Scientist: The target is a DGC domain protein from Methanobrevibacter: MVEEKISLAACNGMSATGLISRVAVADLIDEDEKLISICITATSTDKPAFVKLIKKYPVLGVNGCNNNCVGHILKTKGVDIVGDIDVLSELNDVHCHPKNVARLDEVGEEAVDIIKNKIYEKIRNLD

The starting design is a 65-residue minibinder: SNPEQLREFREAVDRILADPKLSPESKVSMINVLLEEAILYANPETAEKMFDVAAEAVEKLLDQN

The predicted pose of the binder on its target:
């Protein structure tokens, strides 16, 4: 249960783990109004509304791989993320290997559930 | 087609904005999720217009506080 508002910024890459990142965030913002989604591509346009949004609440990065692209992008806009999730690494640790880049299949649904739980774990462990 | 994609996106944003049961923050989140999906299938010209539509909507929502 989230008591303070937190923004989630998902990787928008075209990989299977990118898809998992986006779906997990979309599910969570539908389920919990304390969680706010950030479109990282929109933020990169530097339009004032998107830049203002990333500064309003603490931001957690949900990256499809270990490059932390979300964190790097937001840092160029003056925002230090409060944490990040490496979706690929987390799924590898539990031997879940989604491969579909375009549609969510059964393995992908399992992956989404795993990542949603990891996101809440990360949020719960924030100081 | 590109004009149809933009029209559908604008209509979806308008439906979100009009929903009285959603908080401004929920509306922002839903618009950003919708935008993230829509731009994957849009050409660069259409995507640029989608960004403009979404930015205008988000700006209004942030001003409501």
């Amino acid at each position: 249960m989230v008591e303070e508002k937190i923004s989630l910024a998902a990787c928008n890459g075209m990989s299977a783990t990118g898809l998992i990142s986006r779906v997990a965030v979309a599910d969570l913002i539908d389920e919990d109004e304390k969680l706010i989604s950030i479109c990282i591509t929109a933020t990169s346009t530097d339009k004032p509304a998107f830049v203002k949004l990333i500064k309003k609440y603490p931001v957690l990065g949900v990256n499809g791989c270990n490059n932390n692209c979300v964190g790097h992008i937001l840092k160029t806009k003056g925002v230090d993320i409060v944490g990040d999730i490496d979706v690929l690494s987390e799924l590898n640790d539990v031997h879940c290997h989604p491969k579909n880049v375009a549609r969510l299949d059964e393995v992908g649904e399992e992956a989404v559930d795993i990542i949603k739980n990891k996101i809440y774990e990360k949020i719960r462990n924030l100081d | 087609s590109n004009p149809e994609q933009l029209r559908e996106f604008r209509e979806a944003v308008d439906r979100i904005l009009a929903d009285p049961k959603l908080s401004p923050e929920s509306k922002v989140s839903m618009i950003n999720v919708l935008l993230e999906e829509a731009i994957l299938y849009a050409n660069p010209e259409t995507a640029e217009k989608m960004f403009d539509v979404a930015a205008e909507a988000v700006e209004k929502l942030l001003d409501q506080n």

Where do they meet?

Colleague: Binder helices 2 and 3 cover the target's strand from L35 to I38, the adjoining C39, and helical patches around I29 and F50. Every structure and binding outcome here is computed, not measured.

Scientist: Binder S29, in helix 2, touches target I29 and I36 and hydrogen-bonds to S37. Does S29G improve affinity?

Colleague: No, predicted affinity drops. No reliable pose emerges, but glycine removes the hydroxyl and may weaken the helix.

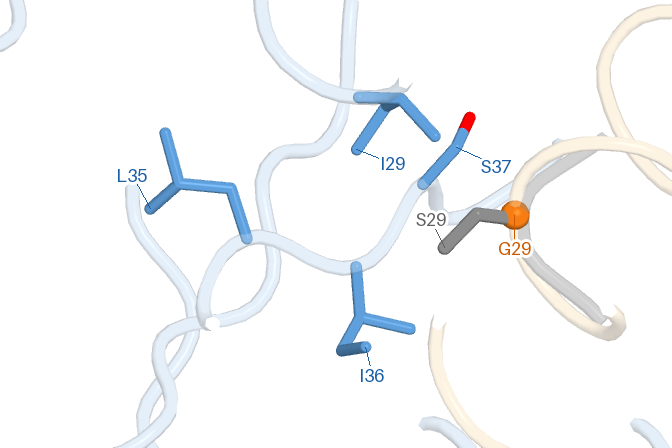
S29G near target I29, I36 and S37, with the old side chain gray, the new orange and target residues blue. In every panel, a dashed line is a polar contact in that particular model; the description keeps to bonds found in a majority of the models.

Scientist: Binder L35 rests on target C39 and F50, and binder A55 on K47 and F50. Is the L35Y, A55D variant a poorer binder than the baseline?

Colleague: Yes, far poorer in prediction, with no dependable structure. Crowding or a charge beside F50 could be responsible.

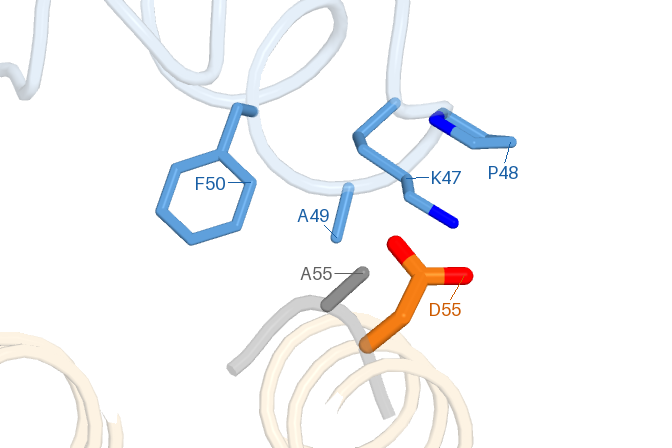
A55D beside target K47 and F50.

Scientist: Binder V33 touches target A26 and I29. What does V33M do to complex formation?

Colleague: It is predicted to be disfavored. The geometry is uncertain, though methionine may be too long for this patch.

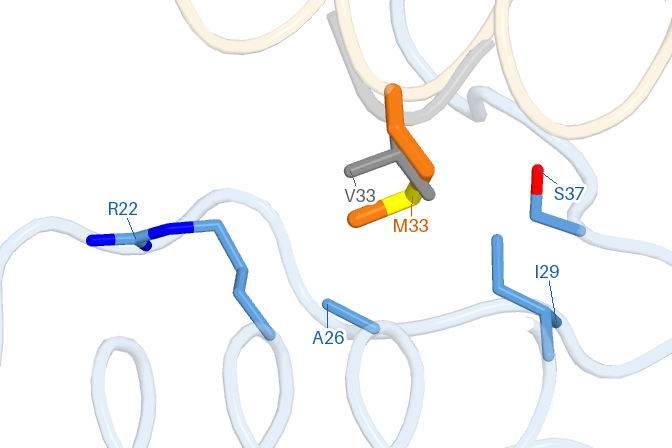
V33M beside target A26 and I29.

Scientist: Binder E25 contacts target K5, I36 and Y57; binder F51 covers T41, A42, T45 and K47. Will E25D with F51I let the binder engage more strongly?

Colleague: Yes, much more strongly in the model, and this becomes the baseline. D25 keeps those partners and adds a salt bridge to target K56, while I51 keeps all but T41. Binder N32 gains packing on target S37 and I38 and a hydrogen bond to the C39 backbone. Smaller side chains may seat the helices better, but neither mutation can be credited alone.

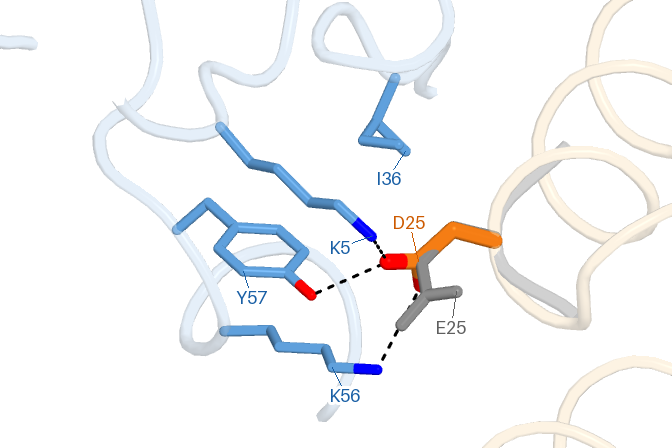
E25D among target K5, I36, K56 and Y57.

Scientist: Binder N32 now lies along that strand, and binder L35 still meets C39 and F50. Would you expect N32F with L35V to help?

Colleague: No, it should greatly hinder engagement. The pose is unresolved, but phenylalanine cannot make asparagine's side-chain hydrogen bonds, and valine may fall short of F50.

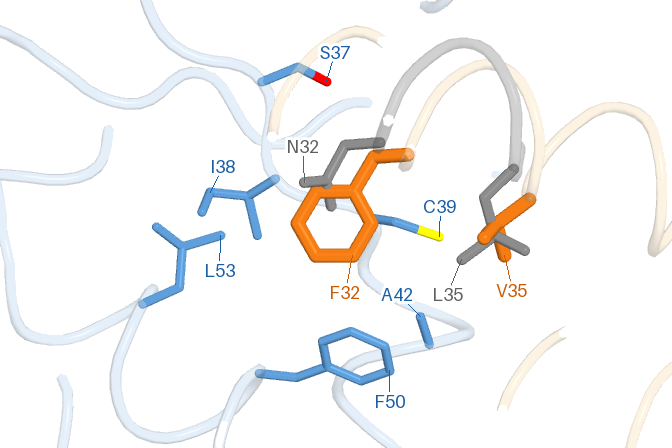
N32F and L35V near target S37, C39 and F50.

Scientist: Binder D52, in helix 3, forms a salt bridge with target K47. Would D52E loosen the hold?

Colleague: No, the predicted hold is about unchanged, so D52 stays. Glutamate keeps the bridge, suggesting that either length serves.

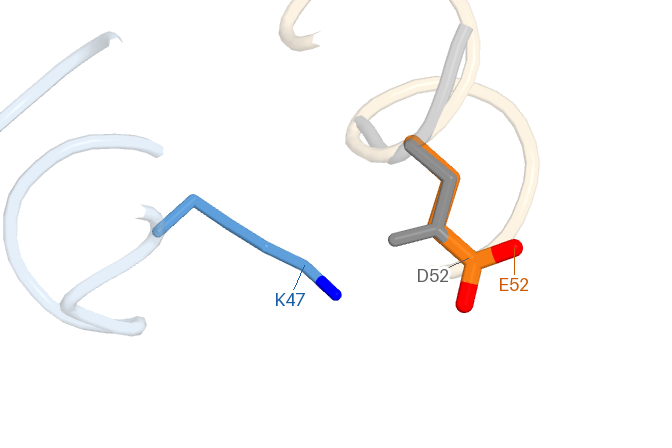
D52E beside target K47.

Scientist: Binder L35 meets target C39 and F50, and binder I51 meets A42, T45 and K47. Does L35F with I51F improve affinity?

Colleague: No, computed affinity drops sharply. Two rings may overcrowd neighboring sites, though there is no trustworthy pose to show it.

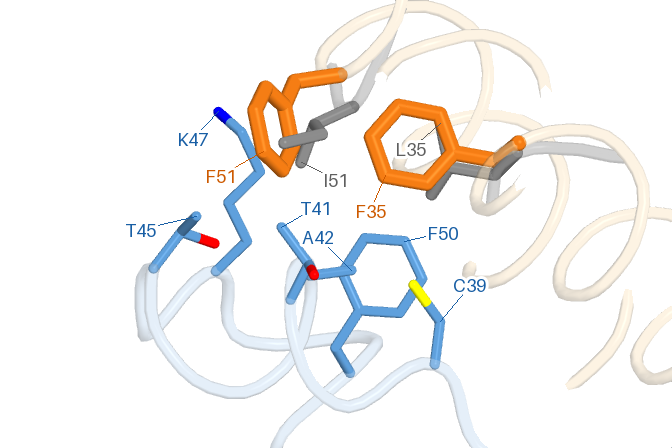
L35F and I51F near target C39, A42, K47 and F50.

Scientist: Binder E36, in helix 2, touches target C39. Is E36T a poorer binder than the baseline?

Colleague: No, it is predicted to bind better, and it carries forward. T36 lies against target R22. A compact side chain may fit more easily, though that contact alone doesn't explain the gain.

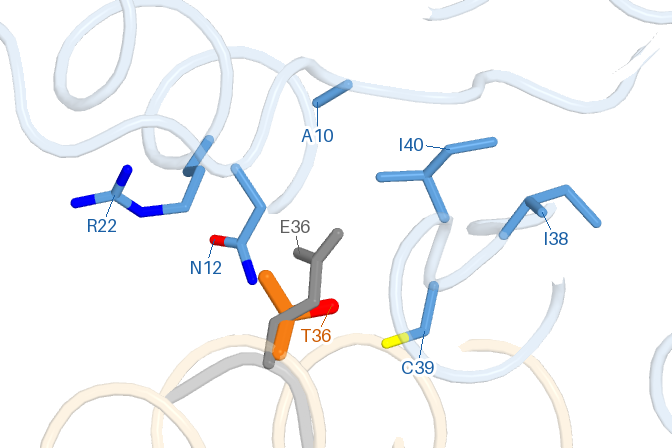
E36T near target N12, R22 and C39.

Scientist: Binder L35 and A55 share target F50 and touch C39 and K47, respectively. How does L35F with A55Q affect complex formation?

Colleague: It is predicted to be strongly disfavored. F35 trades target F50 for A42, and although Q55 hydrogen-bonds to the target's A49 backbone, binder N32 shifts its bond from C39 to S37 and leaves I38. The added bulk may displace helix 2.

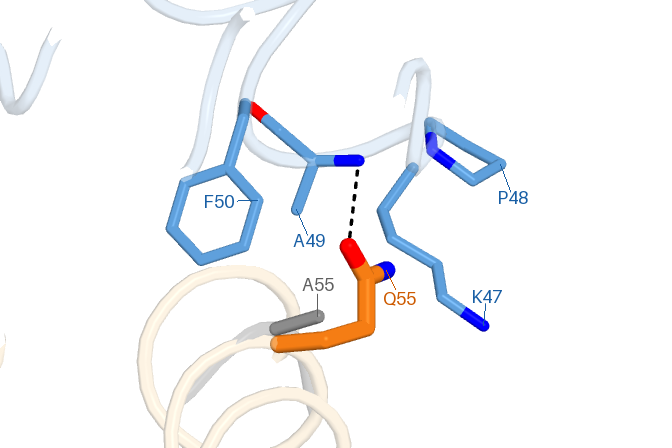
A55Q beside target K47, A49 and F50.

Scientist: In helix 3, E59 forms a salt bridge with target K52, and L62 rests on target K52 and L53. Will E59D with L62I strengthen engagement?

Colleague: No, modelled engagement is about as strong, and the baseline stands. D59 loses the bridge, while I62 keeps both contacts and adds a backbone hydrogen bond to target K56. These changes may cancel.

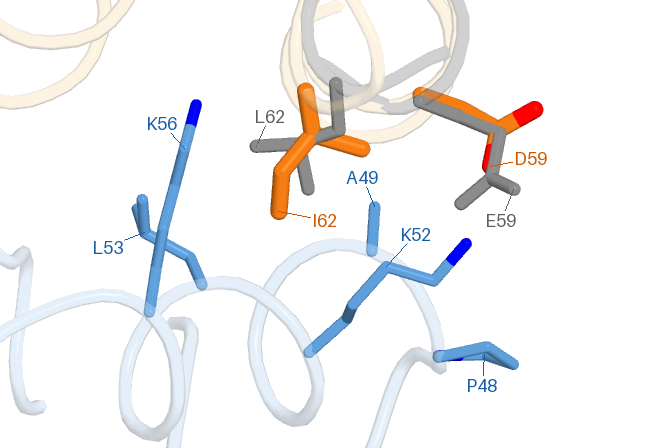
E59D and L62I near target A49, K52, L53 and K56.

Scientist: Binder M30 only grazes target I29, and binder E59 pairs with K52. Would you expect M30R with E59Q to help?

Colleague: Yes, it should help, and both join the baseline. R30 forms a salt bridge with target D30; Q59 gives up its bridge and, along with binder L62, touches target A49. The new charge pair plausibly contributes, but this trial doesn't isolate it.

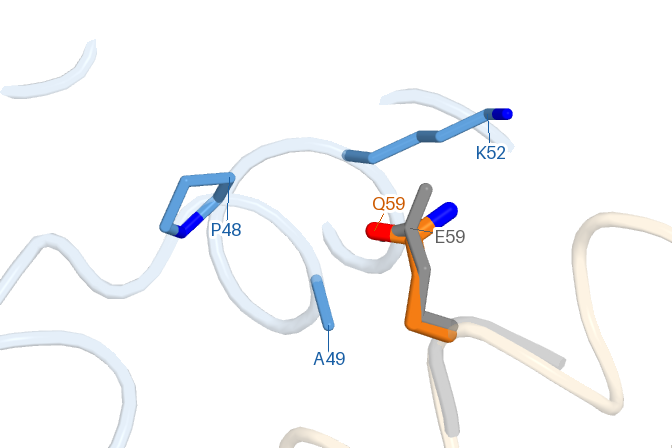
E59Q beside target A49 and K52.

Scientist: Binder S29 hydrogen-bonds to the target backbone at L35 and S37, and binder L40 touches N12, M14 and R22. Would S29F with L40N loosen the hold?

Colleague: Yes, the predicted hold loosens greatly, leaving no clear placement. A ring probably cannot fit against the strand, and asparagine may sacrifice nonpolar packing.

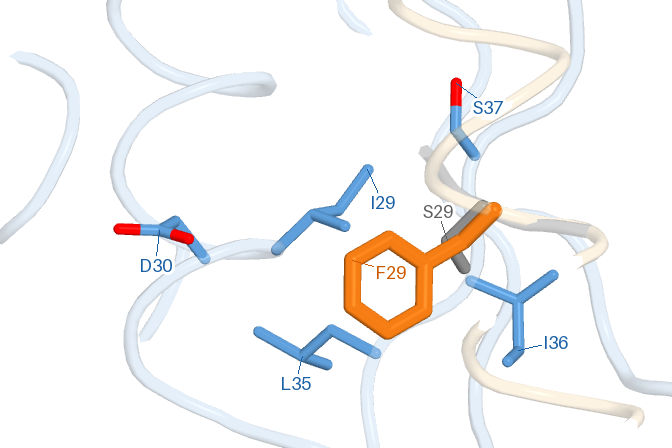
S29F near target I29, L35, I36 and S37.

Scientist: Binder V33 sits on target A26 and I29, and binder I39 on T41. Does V33S with I39D improve affinity?

Colleague: No, predicted affinity drops. S33 retains only I29, and D39 has no stable partner. Lost hydrophobic contact is the likely cost.

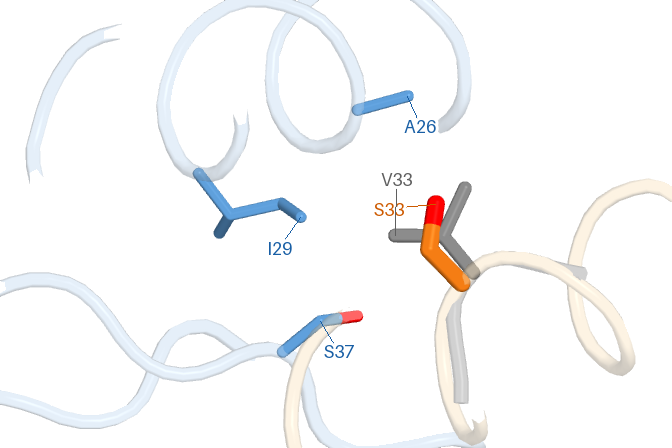
V33S beside target A26 and I29.

Scientist: Binder L35 contacts target C39 and F50, while binder A54 just brushes F50. Is L35Y with A54G a poorer binder?

Colleague: Yes, it is computed to be far poorer. Y35 swaps F50 for A42, and binder N32 loses its C39 hydrogen bond, echoing L35F with A55Q. That implicates the ring, though G54, still hardly touching F50, may destabilize helix 3.

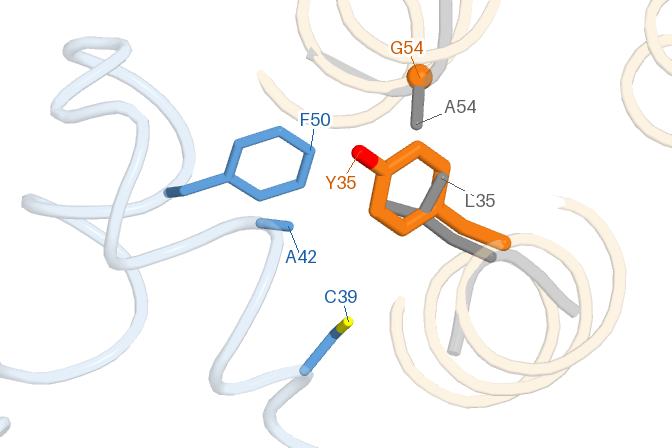
L35Y and A54G near target C39, A42 and F50.

Scientist: Binder A54 skims target F50, and binder L62 lies against A49, K52 and L53. What is predicted for A54Y with L62T?

Colleague: Complex formation is predicted to be heavily disfavored. Without a credible pose, I can only suggest crowding by tyrosine or lost packing with threonine.

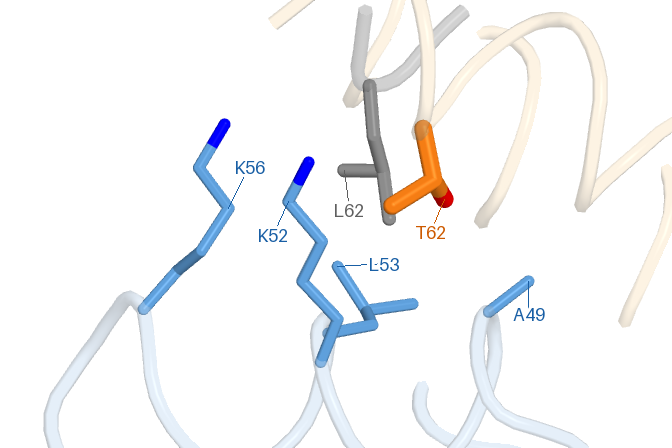
L62T near target A49, K52 and L53.

Scientist: Will L62F alone, replacing that same leucine, let the binder engage more strongly?

Colleague: No, about as strongly in the model, so leucine stays. F62 keeps all three contacts, suggesting room for a ring.

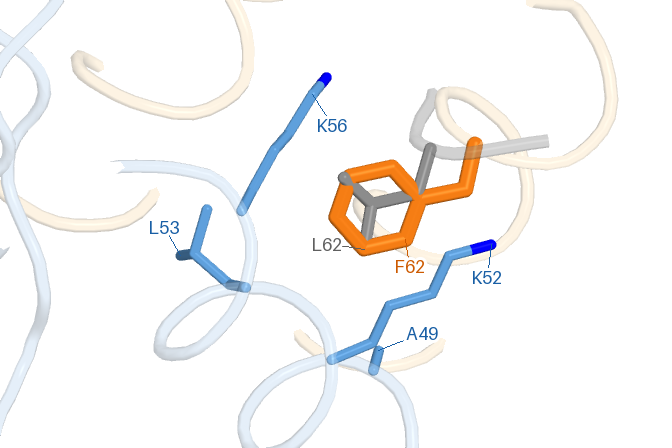
L62F near target A49, K52 and L53.

Scientist: Would you expect L62Y to help against those three target residues?

Colleague: No, it should hinder engagement. Y62 still touches A49 and K52, but replaces packing on L53 with a hydrogen bond to its backbone. Since phenylalanine is tolerated, the hydroxyl is the likely problem.

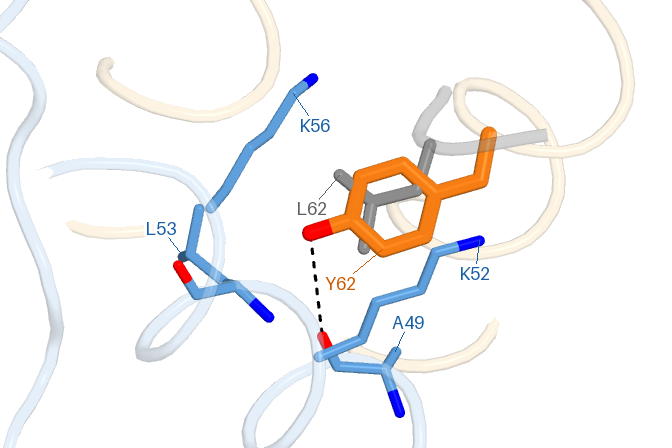
L62Y near target A49, K52 and L53.

Scientist: Which design ranks best overall?

Colleague: The one carrying E25D, M30R, E36T, F51I and E59Q, predicted to bind far better than the start: SNPEQLREFREAVDRILADPKLSPDSKVSRINVLLTEAILYANPETAEKMIDVAAEAVQKLLDQN

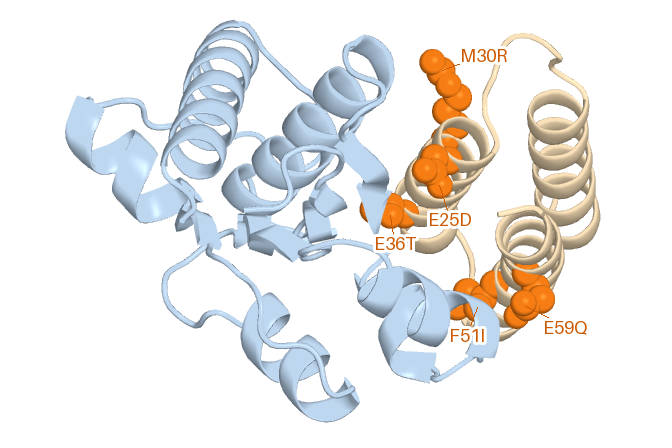
The final complex, with the target pale blue, the binder pale orange and side chains that differ from the start as orange spheres.

Scientist: What does this target want from a binder?

Colleague: The predictions favor small polar residues, binder S29 and N32, bonding to the target backbone along its strand. Around them they favor modest nonpolar side chains: binder V33, L35, I39, L40, I51 and A55, with leucine or phenylalanine at 62 and compact threonine at 36. Complementary charges complete the interface, pairing binder D25 with target K5 and K56, binder R30 with target D30, and an acid at binder 52 with target K47.

They disfavor glycine at binder position 29, methionine at 33 and tyrosine at 62. Paired mutations warn, less specifically, against rings at 29, 32, 51 and 54, and polar replacements at the nonpolar contacts. Every pair that replaces binder L35 fares far worse, so the predictions favor keeping that leucine against target C39 and F50.